# Recognition of HisH by a helical minibinder

A tryptophan on a β-strand marked this site on HisH, a subunit of imidazole glycerol phosphate synthase from Chromatiaceae. Changes to a 67-residue minibinder against it were tried in turn, each on the best design so far, the current lead. All structures and binding effects described here were computed rather than measured.

Target sequence: MLSGLKMDRRIGVIDLGVGNFSSVVNLIRRLGANAELLSLECDLEEFDLVILPGVGAFDTAMQIINSSSLRQRLEAYVSLPGNVFVGICLGMQILSNGSEEGKLDGLGMIPGYVKKFNFTGCDTKLPVPHMGWNRVEFKQLPFSENWDEPGRFYFVHSYHFECDEEYILSKTVYGSSFISAVRNKNIFGFQFHPEKSGKNGMALFKSVLELSCV

Starting binder: GIDDLDLPEDDKATYREAVELFVRVYAEQGVTSDEQLRQGFEARFGGLPPEEFAALYEEMMRQYRAQ

The two are predicted to dock like this:
């Protein structure tokens, strides 16, 4: 079967109560696929792709995840290589071991730690949060092959992910270079908001959907 | 303004959110210089198409001065 957006796939978007889940559903629908909004109790087993959007505080998201059976179900879901899991913004950051923003451990699915932007001692003081449209430099195919224009995406965040090189999918410059996307096997994290990034966001998610077909 | 752009409503909503956040952040920092506002705005939004940038800039200045 040729790759593409042929749509007997089931795509779930987790509603933690914090995040842009409606915008993510709309993005997927604009690509010609259907997303189902998932409650905290919903079974993940039947979904080929699960997306966890989020904004707000690290500990708030982790408390919601930990106070339900969702943590264990996510761990089981990602253990099967055919399943694809994507965290967006806060959803990316909670993939880590933890954050300066909070006291709770993260999911620990991508080894790393989240730190606040610190421009103290820099001649050029940049505002925090990092917000606006900025370039994303992807290091690996297939993400780099599909894009003809500058890969600009919408960012709004005060903290950034740090991890070993093997997990880095993309970098972005804001003062200095920081990690804007991560990957560990079937687990992806995007610091930016593809659902708010126009055609670049659609192109990225088209590539993610194509990966879930294999 | 933003409402007049030939763009989908979701894209316009994103632009309104970005402008509102910019205004809040810069007002909290106590920025009063039009030049500092312009420089900060260009640094964050200068990569947008010129017509879109201009619409966002006008809305930003309107909101900032209404404070």
């Amino acid at each position: 079967m040729l790759s593409g957006l042929k749509m007997d796939r089931r795509i779930g978007v987790i509603d933690l109560g914090v995040g842009n889940f409606s915008s993510v559903v709309n993005l997927i629908r604009r690509l010609g696929a259907n997303a189902e909004l998932l409650s905290l109790e919903c079974d993940l087993e039947e979904f080929d792709l699960v997306i966890l959007p989020g904004v707000g505080a690290f500990d708030t998201a982790m408390q919601i995840i930990n106070s339900s059976s969702l943590r264990q179900r996510l761990e089981a879901y990602v253990s099967l290589p055919g399943n694809v899991f994507v965290g967006i913004c806060l959803g990316m950051q909670i993939l880590s071991n933890g954050s300066e923003e909070g006291k709770l451990d993260g999911l620990g699915m991508i080894p790393g730690y989240v730190k606040k932007f610190n421009f103290t001692g820099c001649d050029t003081k940049l505002p925090v949060p990092h917000m606006g449209w900025n370039r994303v430099e992807f290091k690996q195919l297939p993400f780099s092959e599909n894009w003809d224009e500058p890969g600009r995406f919408y960012f709004v965040h005060s903290y950034h992910f740090e991890c070993d090189e093997e997990y880095i999918l993309s970098k972005t410059v804001y003062g200095s270079s920081f990690i804007s996307a991560v990957r560990n096997k079937n687990i992806f994290g995007f610091q930016f908001h593809p659902e708010k990034s126009g055609k670049n966001g659609m192109a990225l998610f088209k590539s993610v959907l194509e990966l879930s077909c294999v | 303004g933003i409402d007049d752009l030939d763009l989908p409503e979701d894209d316009k909503a994103t632009y309104r959110e970005a402008v509102e956040l910019f205004v809040r952040v810069y007002a909290e920092q106590g920025v009063t210089s039009d030049e500092q506002l312009r420089q900060g705005f260009e640094a964050r939004f200068g990569g947008l198409p010129p017509e879109e940038f201009a619409a966002l800039y006008e809305e930003m200045m309107r909101q900032y001065r209404a404070q």

The binder's first helix ran from target W133, Y154 and K196 to a loop bearing P127, P129 and M131. Its second helix and the following loop also met W133. Below, every residue numbered above 100 belongs to the target.

## A18->N

A18->N was predicted to weaken binding. In the binder's first helix, alanine had rested against target Y154, whereas the mutant could not be placed reliably. A larger, polar amide probably fitted poorly against the ring.

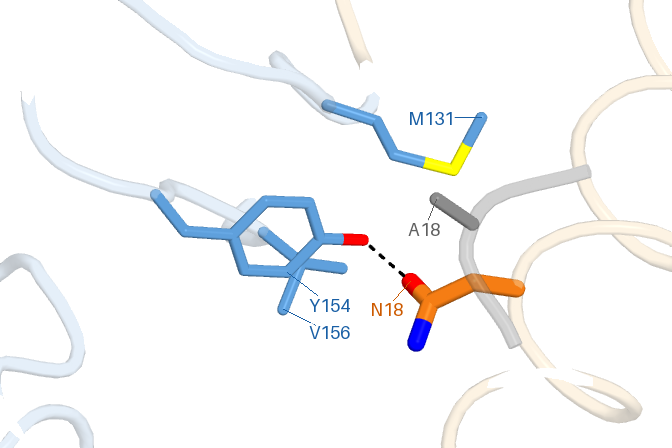
A18->N beside target M131, Y154 and V156, with the old side chain gray, the new one orange and target residues blue. Only one of the repeated predictions is pictured each time, with dashes for its possible hydrogen bonds; some don't hold up in repeat predictions, and the text doesn't count them.

## E17->Q

Modelled affinity after E17->Q stood below that of the current lead. This first-helix glutamate had formed a salt bridge with target K196. Glutamine has a similar shape but no charge, which suggested that the charge mattered, although the mutant gave no dependable pose to inspect.

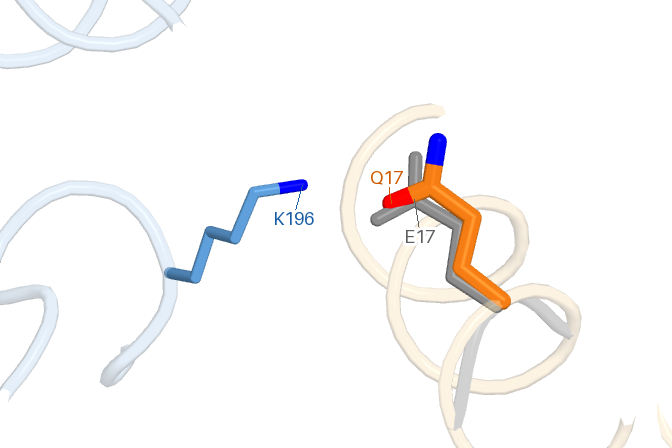
E17->Q near target K196, with the mutant laid onto the earlier design's pose.

## F22->K

Introducing F22->K brought a decline in predicted binding. The phenylalanine, also in the first helix, had lain against target M131, and the mutant's placement was uncertain. Methionine pairs well with aromatic rings, while a charge beside it was probably costly to bury.

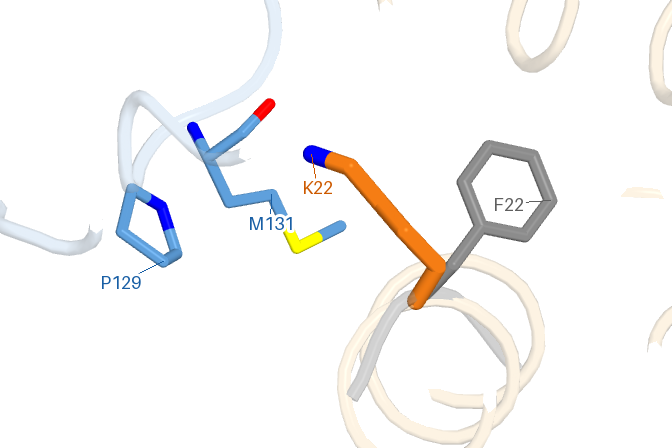
F22->K near target P129 and M131, with the mutant superposed on the earlier design's pose.

## V25->N

Computed binding moved downward after V25->N. Further along the first helix, valine had touched target P129. No convincing complex emerged with asparagine, plausibly because proline's nonpolar ring offers an amide nothing in exchange for lost water. The starting design remained the current lead.

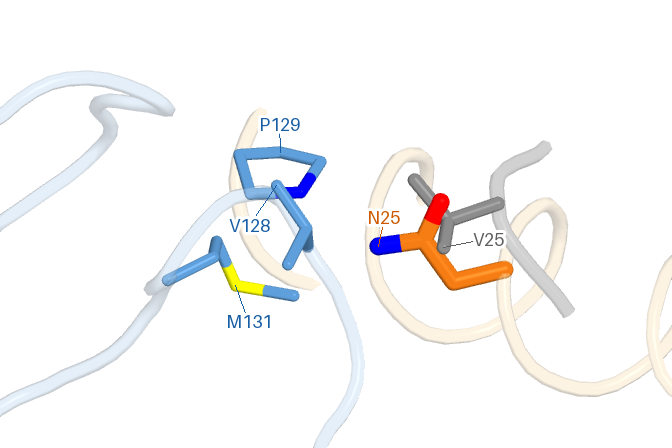
V25->N beside target V128, P129 and M131.

## R44->H

The prediction for R44->H was stronger binding. From the second helix, arginine had contacted target P127 and M131 and hydrogen-bonded to Y174 and the backbones of P129 and M131. Histidine gave up the bonds to P129 and Y174 but kept the rest, including a main-chain hydrogen bond with W133, and binder F45 gained contact with target G132. A compact ring may have filled the space at less cost in flexibility. The change was carried forward.

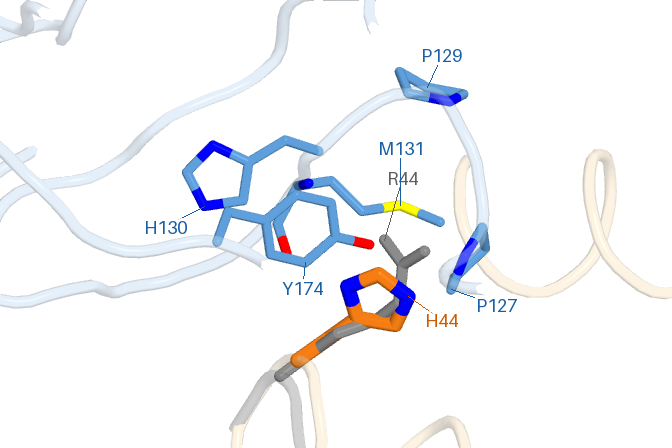
R44->H among target P127, P129, H130, M131 and Y174.

## H44->D

Expected affinity after H44->D fell below that of the new lead. Histidine had fitted against target P127 and M131 and bonded to the latter's backbone, but aspartate yielded no trustworthy pose. Short, negative and unable to donate a side-chain hydrogen bond, it probably lacked what both arginine and histidine offered.

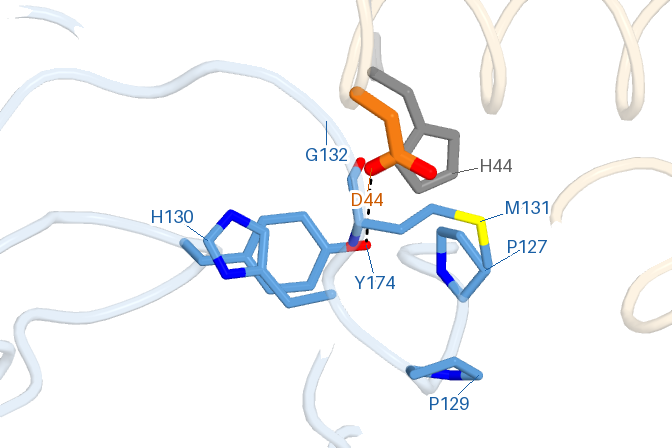
H44->D with target P127, P129, M131 and Y174.

## G47->L

With G47->L came a large improvement in predicted binding. Glycine, in the loop after the second helix, had only grazed target R152. Leucine reached N134, R135, P150 and R152, and binder P49 also met R152. Covering this extra surface apparently outweighed the loss of contact between binder V25 and target P129, and between F45 and G132. This mutant became the current lead.

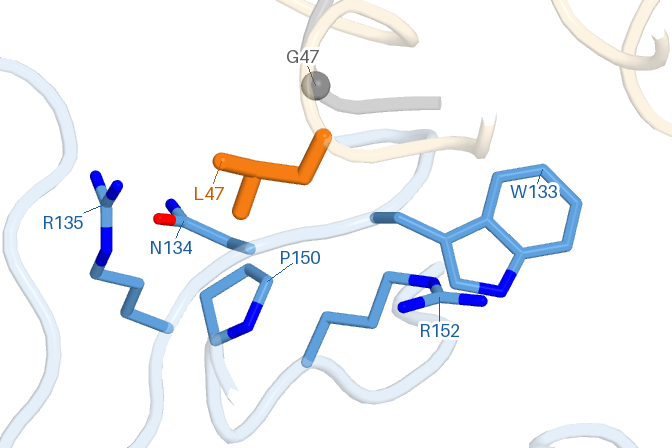
G47->L beside target W133, N134, R135, P150 and R152.

## L21->F

Modelled binding moved sharply downward after L21->F. The first-helix leucine had sat against target M131 and V156. Phenylalanine kept both and added P129, while binder L47 lost target P150. These contacts did not explain so large a decline, though the rigid ring may have crowded the interface.

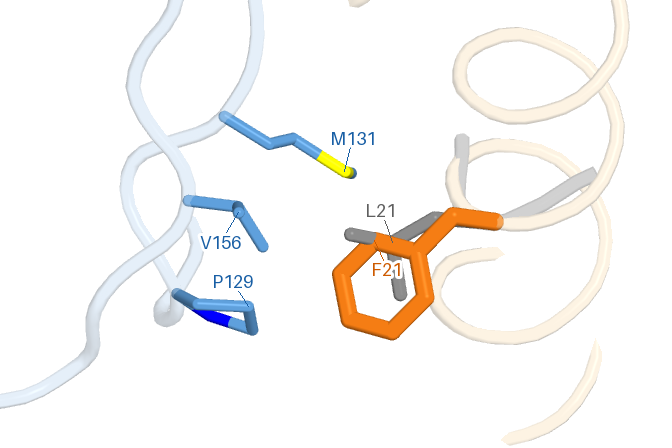
L21->F against target P129, M131 and V156.

## F45->W

F45->W was predicted to weaken binding greatly. In the second helix, tryptophan retained phenylalanine's contact with target W133 and added G132, and binder V25 regained P129. However, binder L47 lost P150 and R152, and P49 also parted from R152. The bulkier ring seemed to displace the binder's loop.

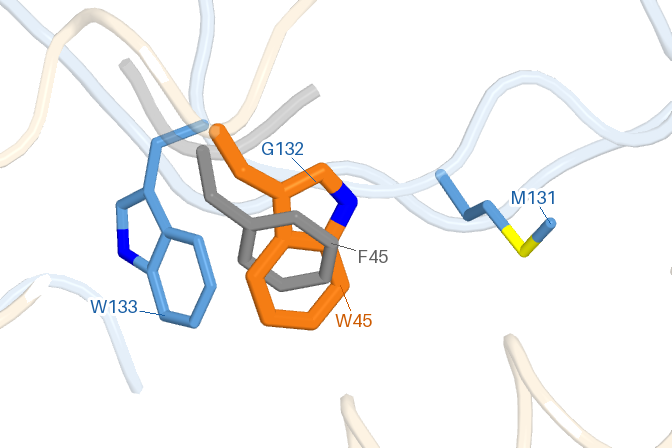
F45->W next to target M131, G132 and W133.

## L48->I

Computed affinity after L48->I lay below that of the current lead. Both isomers touched target W133 from the binder's loop. Binder L47 gained a backbone hydrogen bond to target R152, but P49 lost its contact there. Branching nearer the main chain may have altered how the loop sat.

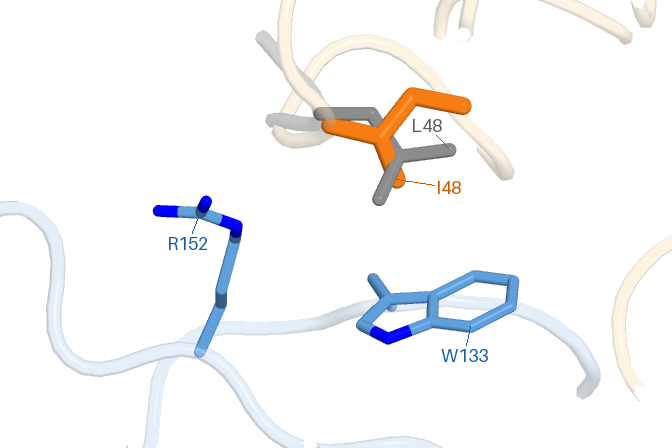
L48->I with target W133 and R152.

## F22->Q

Introducing F22->Q produced a steep decline in modelled binding. Glutamine still reached target M131, but binder Y26 lost that residue and L47 lost R152. Together with the lysine mutant, this suggested that position 22 needed a broad nonpolar face, and that even an uncharged polar group was a poor substitute.

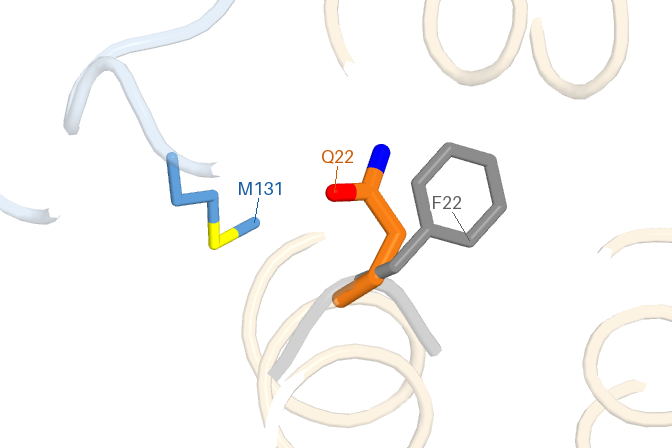
F22->Q beside target M131.

## L47->M

Predicted binding shifted downward after L47->M. Methionine kept target R135 and R152, exchanged N134 and P150 for W133, and made a backbone hydrogen bond to R152. Binder V25 and F45 recovered P129 and G132, respectively. The contacts gave no clear reason for the decline, but leucine's branched shape may have matched this patch better.

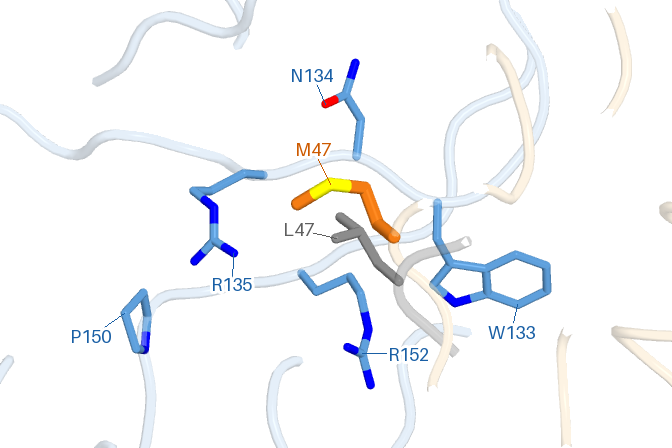
L47->M among target W133, N134, R135, P150 and R152.

## A18->E

The prediction for A18->E was much weaker binding. In the current lead, alanine nestled against target W133 and Y154, and with glutamate no reliable arrangement was found. As with asparagine, the likely difficulty was a larger, polar group in a space suited to a methyl.

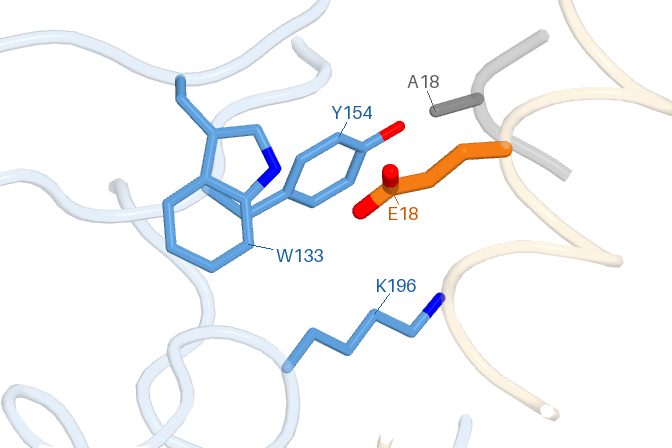
A18->E near target W133, Y154 and K196.

## L47->Y

Expected affinity after L47->Y stood far below that of the current lead. Of leucine's target partners, tyrosine retained only R152. Binder V25 and F45 regained P129 and G132, but Y26 lost M131 and P49 lost R152. The long, flat side chain apparently could not settle where leucine had.

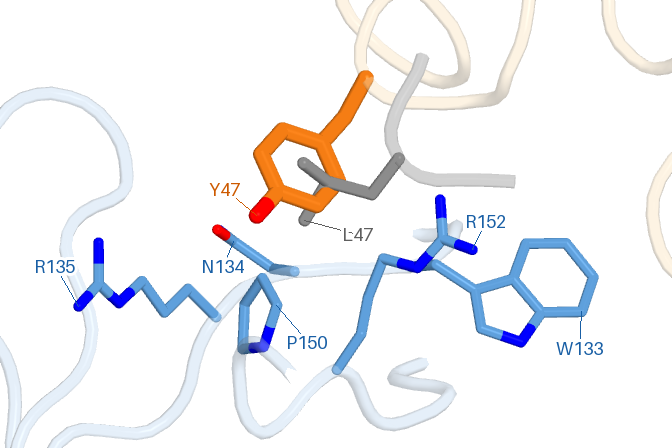
L47->Y beside target W133, N134, R135, P150 and R152.

## L48->A

L48->A brought a large drop in computed binding. Leucine had leaned on target W133, and the shortened mutant had no well-defined pose. Alanine was probably too small to cover the indole ring. Given the isoleucine result, both reach and shape appeared to matter.

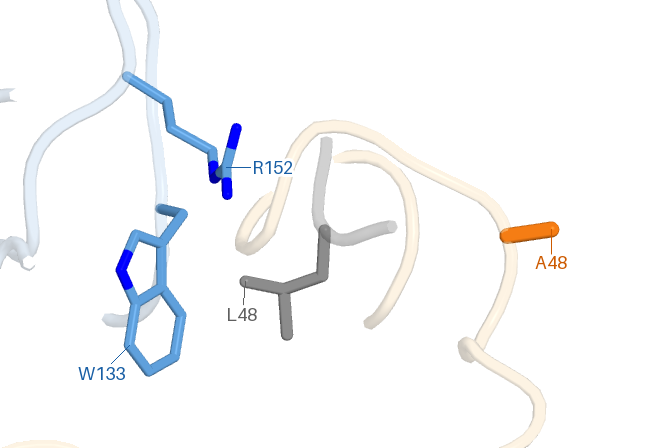
L48->A near target W133 and R152, with the mutant overlaid on the earlier design's pose.

## F45->M

Modelled binding moved upward after F45->M. Methionine preserved the contact with target W133, while binder L47 gained W133 and E17 gained a hydrogen bond to target Y154. A slimmer, flexible side chain may have let its neighbours seat more closely, consistent with the decline for bulky tryptophan. The change was kept.

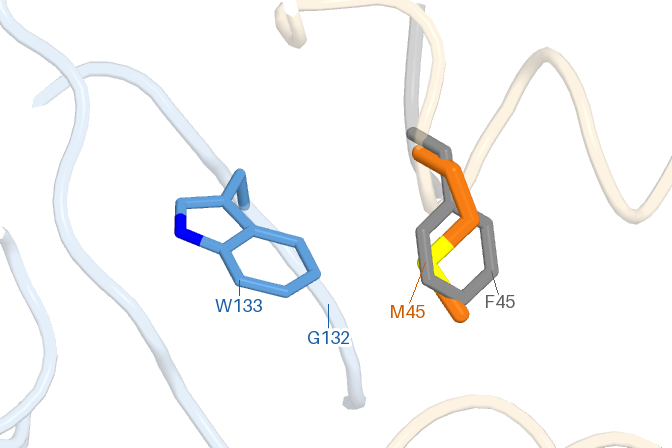
F45->M next to target G132 and W133.

## A43->I

A43->I was predicted to strengthen binding. This second-helix alanine had made no lasting contact with the target, whereas isoleucine reached target L126. Pairing these aliphatic side chains probably extended the buried nonpolar surface. This change was also retained.

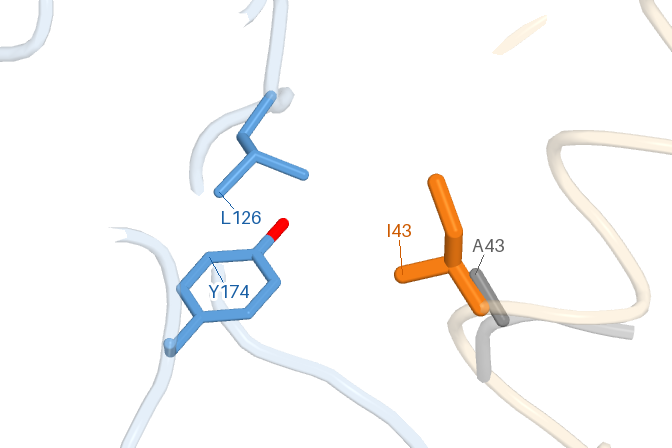
A43->I with target L126 and Y174.

## The final design

The best design overall combined A43->I, R44->H, F45->M and G47->L. Its predicted binding was far better than that of the starting design, and its interface was modelled with confidence.

Final binder: GIDDLDLPEDDKATYREAVELFVRVYAEQGVTSDEQLRQGFEIHMGLLPPEEFAALYEEMMRQYRAQ

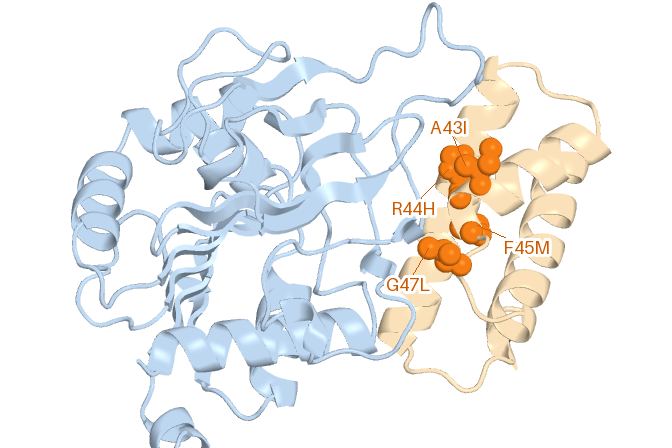
The final complex, with the target pale blue, the binder pale orange and the side chains that differ from the start as orange spheres.

## What this target asked of a binder

The predictions favored close nonpolar packing around target W133 and M131. In the binder's first helix, that meant a small alanine at 18, leucine at 21, phenylalanine at 22 and valine at 25, with a negative glutamate at 17 to meet target K196 and Y154.

In the second helix, they favored isoleucine at 43 against target L126, a compact histidine at 44 bonding to the backbone of M131, and a pliable methionine at 45 against W133. In the binder's loop, leucine was preferred at both 47, which covered target W133, N134, R135 and R152, and 48, which rested on W133.

The predictions argued against polar or charged replacements at 18, 22 and 25, loss of the charge at 17, aspartate at 44, and a shortened or β-branched side chain at 48. They also disfavored methionine at 47 and, strongly, added aromatic bulk at 21, 45 and 47. A side chain that touched more of the target was not necessarily better, and its effect on neighbouring contacts appeared to matter too.